# Side-chain replacements in an antibody Fv modelled against a bacterial NifU family protein

Target sequence: MRLFRRRPDPEPLDELSESVKAAVDSIGPYARSHGGAIEFVSVEGRIARVRLKGACKGCPMSDITLRLALEKEMKNRELPIDKVEAV

Starting Fv, heavy and light variable domains: VH: QVQLVQSGAEVKKPGASVKVSCKASGYISPDAFIHWVRQAPGQGLEWIGKIHLKSGRTHFNQKFEDRATLTVDRSTSTVYMELSSLRSEDTAVYYCAKLFLGANNYWGQGTTVTVSS VL: DIQMTQSPSSLSASVGDRVTITCRTSGNIYNYLAWYQQKPGKAPKLLIYNANKLQDAVPSRFSGSGSGTDYTLTISSLQPEDFATYYCQHNYRSSVTFGGGTKVEIK

Predicted starting complex, target first:
């Protein structure tokens, strides 16, 4: 008997995904200073997937700014990720 | 600049357990995993499993899942690998390692475990 | 789990020879592949990471190539210190697999 379904617990992240998540989390303050938020979603192959929230007034430049900041952070950490994509 | 220093050699009888320690000197991110790999005499490298330093979550090679235990003591930056129900086939050198896919790859010096009756 | 087949298991070569070692996987590992050199009594030494990136202080005669499911280590001109056993390894997703190894011996 189930009236609604809880999401299953997420699978444990692999080592690359943990490192990418740490990079995403580290730019949280920067995202908030731009009126936004950024969440880690997954790594698929060599692509990091994130969710972007709080774009100012529907401005696509806020999303681009956050994505570029994350790409810079991952490059500084020497993470083997080719691209960041918003979902 | 990071060293992984393992405990000394062990001699065990069949049916016993062995616990090998691996202490990190220098900085390792808490988001890193420490892996355990063994090598029997004249054989290749065999992955046993890994442990996430921050959470203590583990993943195992299915072959070892029933007999291997990995733990971490964060206060001493030490991980432990325990292998139970030892058999002569478990005679090997056991390595701890950081095997991240980038350039940050470090191996302990190895711990020889000999299982003999 | 992704299976990994390394070939040949051994080879004999002379100083100056070009040596190639291959590693094939049962599924795409997206270049998350490393090559190691191991000498007797020593831990493995990283040569190549991310399929084709040379580790610092590793001689440029070593190179890695390939993608998807097929990967190659090449030693362009074998030196006396290169007689050793070589392993490929992937660390894609939650599991790690090593190839069976290739012993490179003096002819």
């Amino acid at each position: 008997m189930r009236l609604f379904r809880r999401r299953p617990d997420p699978e444990p992240l692999d080592e690359l995904s943990e490192s990418v998540k740490a990079a995403v989390d580290s730019i949280g303050p920067y995202a908030r200073s731009h009126g936004g938020a950024i969440e880690f979603v997954s790594v698929e192959g060599r692509i990091a997937r994130v969710r972007l929230k709080g774009a100012c007034k529907g401005c696509p430049m806020s999303d681009i700014t956050l994505r570029l900041a994350l790409e810079k952070e991952m490059k500084n950490r020497e993470l083997p990720i080719d691209k960041v994509e918003a979902v | 600049q990071v060293q992984l220093v393992q405990s000394g050699a062990e001699v065990k009888k069949p049916g016993a357990s062995v616990k090998v320690s691996c202490k990190a000197s220098g900085y390792i991110s808490p988001d890193a995993f420490i892996h355990w790999v063994r090598q029997a005499p004249g054989q290749g490298l065999e992955w046993i499993g890994k442990i996430h330093l921050k959470s203590g979550r583990t993943h195992f090679n299915q072959k070892f899942e029933d007999r291997a235990t990995l733990t971490v003591d964060r206060s001493t930056s030490t991980v432990y690998m325990e292998l139970s129900s030892l058999r002569s086939e478990d005679t090997a050198v056991y390595y701890c390692a950081k095997l991240f896919l980038g350039a940050n790859n470090y191996w302990g010096q190895g711990t020889t475990v000999t299982v003999s009756s | 789990d992704i299976q990994m087949t390394q070939s040949p298991s051994s080879l004999s070569a002379s100083v100056g020879d070009r040596v190639t070692i291959t590693c094939r996987t049962s599924g795409n590992i997206y270049n998350y592949l490393a090559w190691y050199q191991q000498k007797p009594g020593k831990a493995p030494k990283l040569l190549i990471y991310n399929a084709n990136k040379l580790q610092d202080a590793v001689p440029s005669r070593f190179s890695g190539s390939g993608s998807g499911t097929d990967y190659t280590l090449t030693i362009s001109s074998l030196q006396p210190e290169d007689f050793a056993t070589y392993y490929c390894q992937h660390n894609y997703r939650s599991s790690v697999t090593f190839g069976g190894g290739t012993k490179v011996e003096i002819k």

The site on this NifU family protein combines an acidic helix, bearing Glu15 and Glu18, with loops around Pro12, Arg46 and Pro80. Initially, the heavy chain mainly covers the helix, while the light chain meets target Gly45, Arg46 and Pro80. Numbering is sequential along each chain. All structures and binding outcomes here are predicted, not measured. Each round is compared with the reference, the best design so far.

## 1. Heavy-chain Thr58

Thr58, in CDR-H2, has no stable target contact. With p.Thr58Trp, the binder is predicted to grip the target better and becomes the reference. The indole lies against target Arg7 and Pro8, probably adding enough buried surface to offset contacts lost by heavy-chain His52 and Phe100.

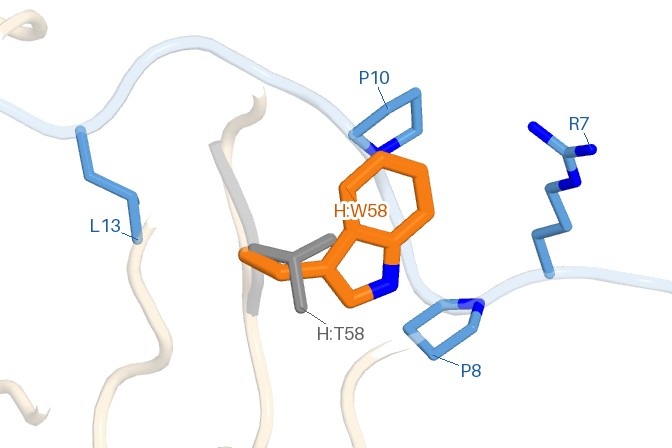
Heavy-chain p.Thr58Trp near target Arg7 and Pro8, with the old binder overlaid on the new pose (old side chain gray, new orange, target blue). Only one of the repeated predictions is pictured each time, with dashes for its possible hydrogen bonds; the discussion ignores those that don't recur across predictions.

## 2. Heavy-chain Arg57

The replacement p.Arg57Lys alters a residue that touches target Leu13 and forms a salt bridge with Glu18. Its computed effect is neutral, so the reference stands. Lysine keeps only the leucine contact, suggesting that the bridge is dispensable.

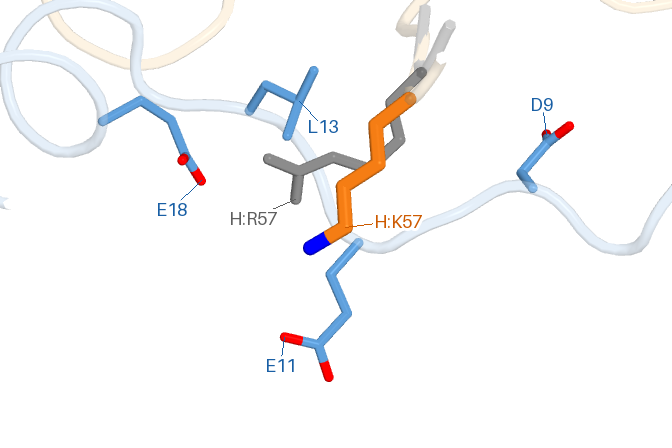
Heavy-chain p.Arg57Lys near target Leu13 and Glu18.

## 3. Heavy-chain Gly102

Gly102, in CDR-H3, grazes target Glu78. With p.Gly102Ala in place, the modelled binder appears to match the reference, which is retained. Heavy-chain Phe100 regains contact with target Ser19, but alanine remains peripheral, its methyl apparently adding little.

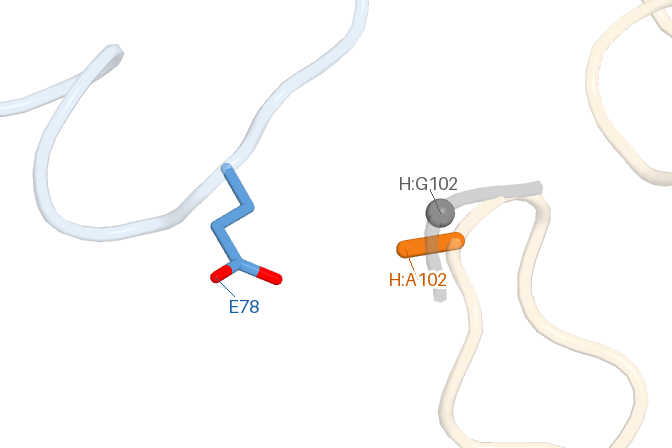
Heavy-chain p.Gly102Ala beside target Glu78.

## 4. Light-chain Asn31, Asn50 and Tyr92

These residues skim the target: Asn31 at Arg46, Asn50 at Arg46 and Pro80, and Tyr92 at Gly45. With p.Asn31Glu, p.Asn50Gln and p.Tyr92Asn, the predicted grip is worse, and the set is dropped. Gln50 settles against target Pro80, while the others remain marginal. These contacts do not explain the decline.

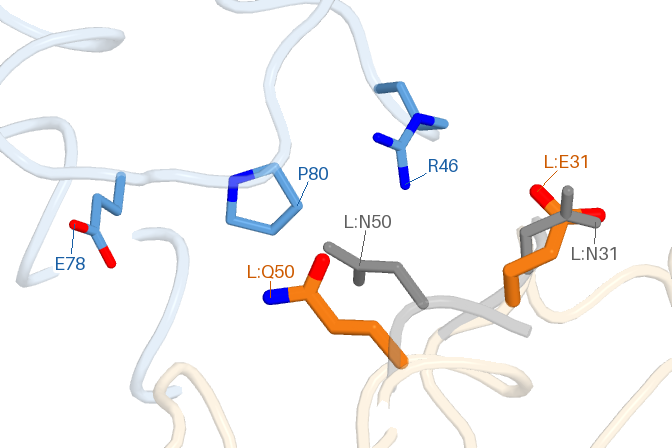
Light-chain p.Asn50Gln and p.Asn31Glu with target Arg46, Glu78 and Pro80.

## 5. Heavy-chain Asp31 and Phe33

In CDR-H1, Asp31 meets target Ala22, and Phe33 covers target Leu13, Glu15 and Glu18. The prediction for p.Asp31Tyr with p.Phe33Asp is unfavorable, and neither is kept. The binder shifts, Tyr31 makes only glancing contact, and heavy-chain His35 loses its hydrogen bond to target Glu15. Asp33 lies near that glutamate, making repulsion plausible, although its effect is not isolated.

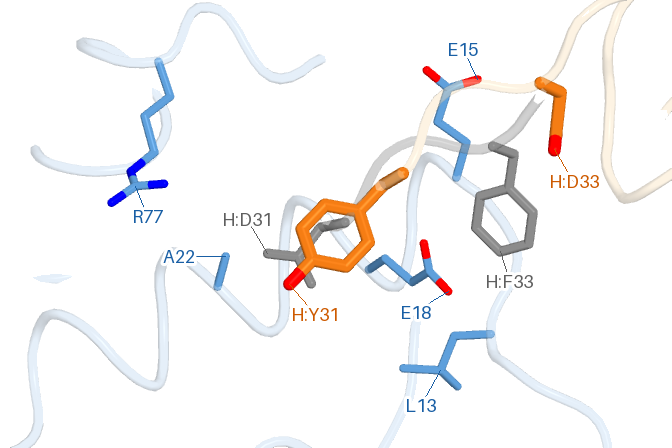
Heavy-chain p.Phe33Asp and p.Asp31Tyr with target Glu15, Glu18 and Ala22.

## 6. Light-chain Ser94

Ser94, in CDR-L3, rests on target Pro12. With p.Ser94Phe, the binder is expected to roughly equal the reference, so serine stays. The ring reaches target Leu13 and Asp14, and heavy-chain Lys50 gains a salt bridge to target Glu15. Why the added contacts bring no advantage is unclear.

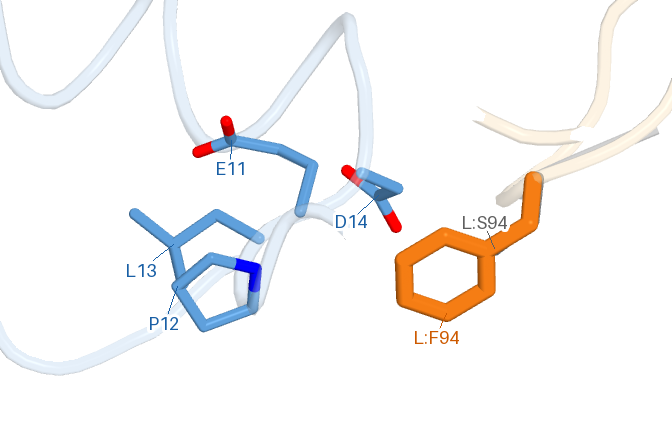
Light-chain p.Ser94Phe near target Pro12, Leu13 and Asp14.

## 7. Heavy-chain Phe33, Lys50 and Arg57

All three touch target Leu13, with Lys50 also hydrogen-bonding its backbone. With p.Phe33Val, p.Lys50Val and p.Arg57Gln, the modelled grip is far worse, and the reference stands. No reliable pose emerges. Removing an aromatic ring and two positive charges beside an acidic helix may be jointly responsible.

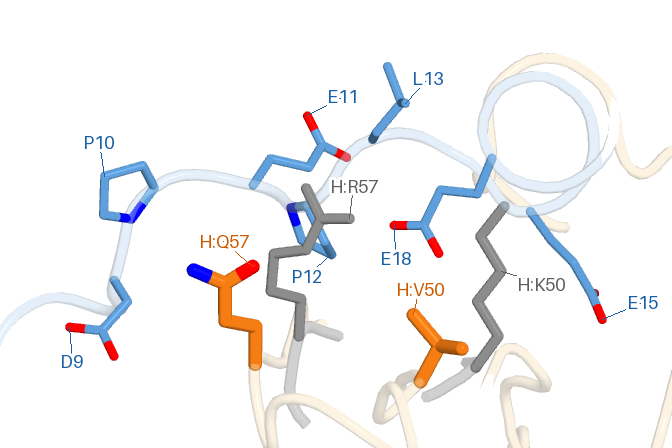
Heavy-chain p.Arg57Gln and p.Lys50Val with target Leu13, Glu15 and Glu18.

## 8. Heavy-chain His35, light-chain Tyr30 and Ser94

His35 hydrogen-bonds target Glu15, Tyr30 lies over target Gly45 and Arg46, and Ser94 meets target Pro12. For heavy-chain p.His35Arg with light-chain p.Tyr30Asn and p.Ser94Ala, the computed call is unfavorable, and none is retained. The binder cannot be placed confidently, leaving the cause unresolved.

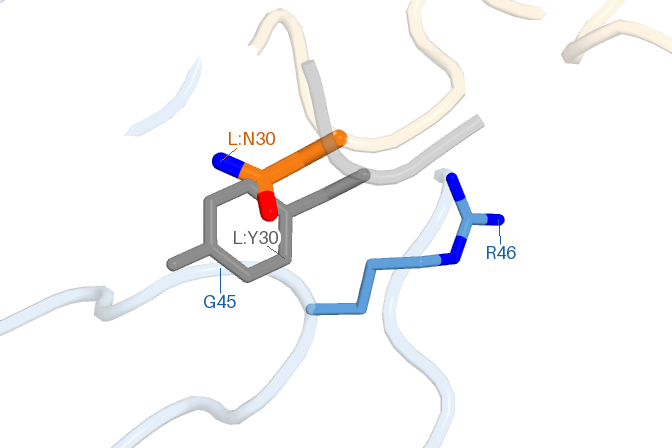
Light-chain p.Tyr30Asn beside target Gly45 and Arg46.

## 9. Light-chain Asn91

Asn91, in CDR-L3, hydrogen-bonds target Glu15. With p.Asn91Arg in place, the binder is predicted to underperform the reference and is set aside. Arginine forms a salt bridge with the same glutamate, but accommodating and desolvating the larger group may cost more than pairing returns.

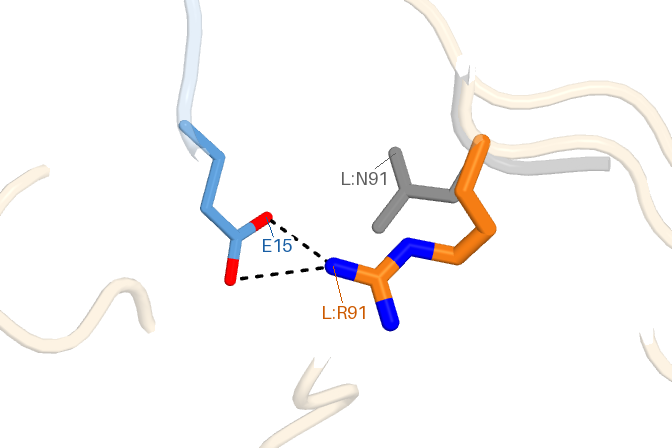
Light-chain p.Asn91Arg beside target Glu15.

## 10. Light-chain Tyr30

Tyr30, in CDR-L1, covers target Gly45 and Arg46, making a backbone hydrogen bond to the latter. With p.Tyr30His, the computed grip weakens, so tyrosine stays. Histidine preserves these contacts, which therefore cannot explain the result; perhaps its smaller, more polar ring packs less well.

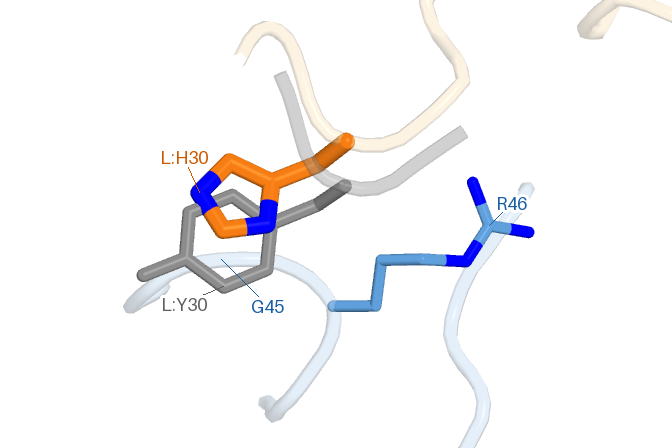
Light-chain p.Tyr30His with target Gly45 and Arg46.

## 11. Heavy-chain Arg57 and Phe100

Arg57 engages target Leu13 and Glu18, while Phe100 brushes target Glu15, Ser19, Leu79 and Pro80. The predicted effect of p.Arg57Met with p.Phe100Lys is unfavorable, and both are discarded. The pose is uncertain; lost charge at 57 or added charge near nonpolar residues at 100 could contribute.

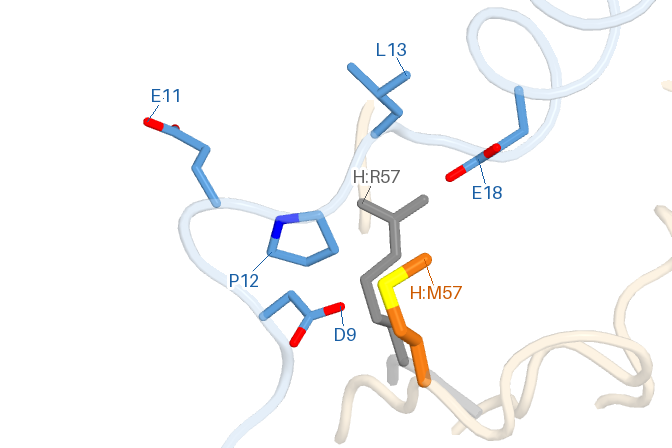
Heavy-chain p.Arg57Met near target Leu13 and Glu18.

## 12. Heavy-chain His35

The replacement p.His35Pro changes a hydrogen-bond partner of target Glu15. The modelled binder appears to trail the reference and is not kept. Proline makes no lasting contact; heavy-chain Leu99 and Leu101 engage the glutamate instead, while heavy-chain Trp58 and light-chain Tyr32 lose some packing. The missing bond or backbone distortion may be responsible.

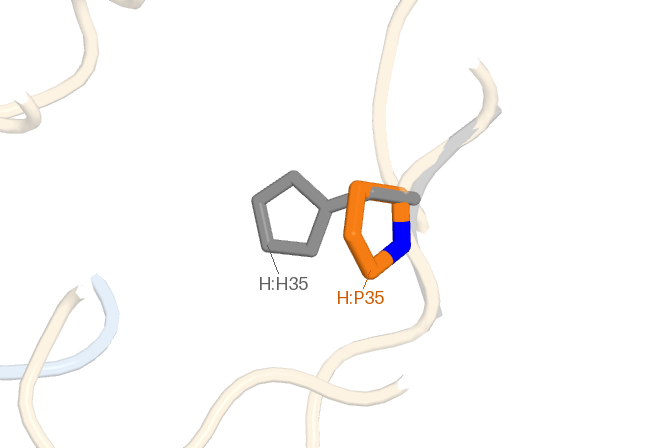
Heavy-chain p.His35Pro, with the old binder overlaid on the new pose.

## 13. Heavy-chain Arg57 and Asn104, light-chain Tyr32

Arg57 pairs with target Glu18, and Asn104 grazes target Glu78. Tyr32 contacts target Leu16, Arg46 and Pro80, hydrogen-bonding the Gly45 and Pro80 backbones. With heavy-chain p.Arg57Lys and p.Asn104Asp plus light-chain p.Tyr32Met, the predicted grip improves, giving a new reference.

Met32 retains target Leu16 and Pro80, Lys57 and Asp104 lack stable contacts, and heavy-chain Ala103 gains a backbone hydrogen bond to target Glu78. Flexible methionine may let the loops settle differently, but no replacement can be credited alone.

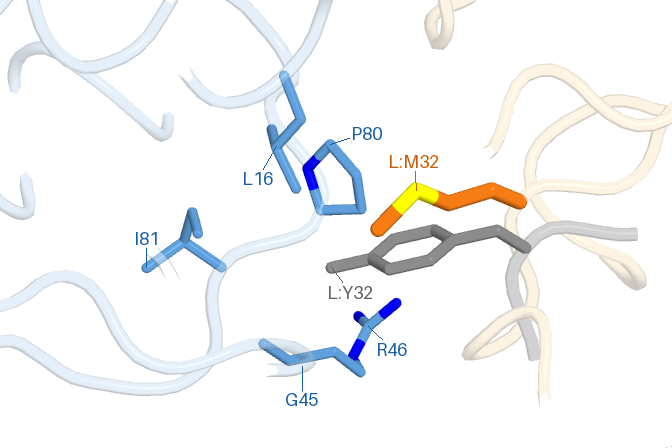
Light-chain p.Tyr32Met among target Leu16, Arg46 and Pro80.

## 14. Heavy-chain Ala103, light-chain Tyr30

Ala103 bonds to target Glu78, and Tyr30 still covers target Gly45 and Arg46. For heavy-chain p.Ala103Gly with light-chain p.Tyr30Asn, the computed call is strongly unfavorable, and the reference stands. Gly103 loses its bond, Asn30 keeps only the backbone bond, and light-chain Met32 leaves target Pro80. Lost aromatic packing and a looser CDR-H3 may both matter.

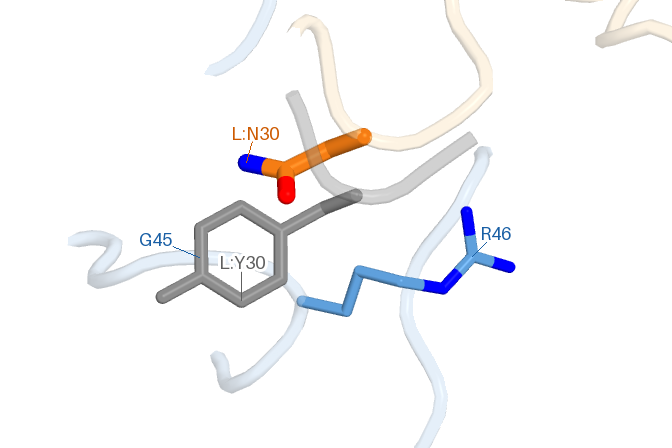
Light-chain p.Tyr30Asn near target Gly45 and Arg46.

## 15. Light-chain Asn31 and Asn50

Asn31 lightly touches target Arg46, and Asn50 skims target Glu78 and Pro80. With p.Asn31Glu and p.Asn50Gln in place, the binder is predicted to outbind the reference and succeeds it. Glu31 forms a salt bridge with target Arg46, while Gln50 meets target Pro80 and hydrogen-bonds the Glu78 backbone. Their longer reach plausibly outweighs a lost bridge between light-chain Arg93 and target Asp14. The contrast with round 4 could reflect retaining light-chain Tyr92, the round 13 replacements, or both.

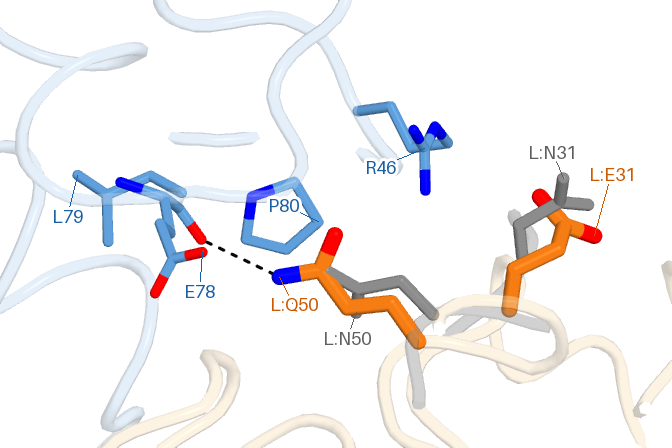
Light-chain p.Asn50Gln and p.Asn31Glu among target Arg46, Glu78 and Pro80.

## The resulting design and the target's preferences

The best design comes from round 15, carrying heavy-chain p.Arg57Lys, p.Thr58Trp and p.Asn104Asp with light-chain p.Asn31Glu, p.Tyr32Met and p.Asn50Gln. It is predicted to bind far better than the start, with moderate confidence in its interface.

Final sequence: VH: QVQLVQSGAEVKKPGASVKVSCKASGYISPDAFIHWVRQAPGQGLEWIGKIHLKSGKWHFNQKFEDRATLTVDRSTSTVYMELSSLRSEDTAVYYCAKLFLGADNYWGQGTTVTVSS VL: DIQMTQSPSSLSASVGDRVTITCRTSGNIYEMLAWYQQKPGKAPKLLIYQANKLQDAVPSRFSGSGSGTDYTLTISSLQPEDFATYYCQHNYRSSVTFGGGTKVEIK

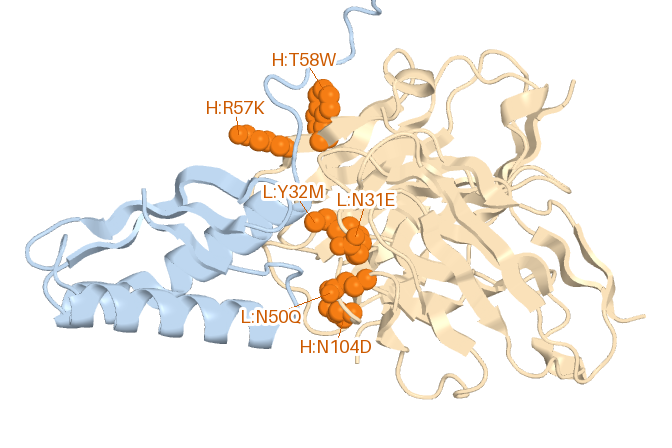
The final complex, with target pale blue, binder pale orange and replaced side chains as orange spheres.

Around target Leu13 and the acidic helix, the predictions favor aromatic Phe33 and positive Lys50 on the heavy chain, with compact hydrogen-bond donors, heavy-chain His35 and light-chain Asn91, facing target Glu15. Bulky heavy-chain Trp58 is also favored, although its initial contacts are not evident in the final model.

On the light chain, they favor Tyr30 over target Gly45 and Arg46 and, in combination, acidic Glu31 beside target Arg46, nonpolar Met32 against target Leu16 and Pro80, and polar Gln50 joining heavy-chain Ala103 at target Glu78. They disfavor designs that shrink light-chain Tyr30, strip heavy-chain Phe33 of its ring, or put aspartate, arginine or proline beside target Glu15.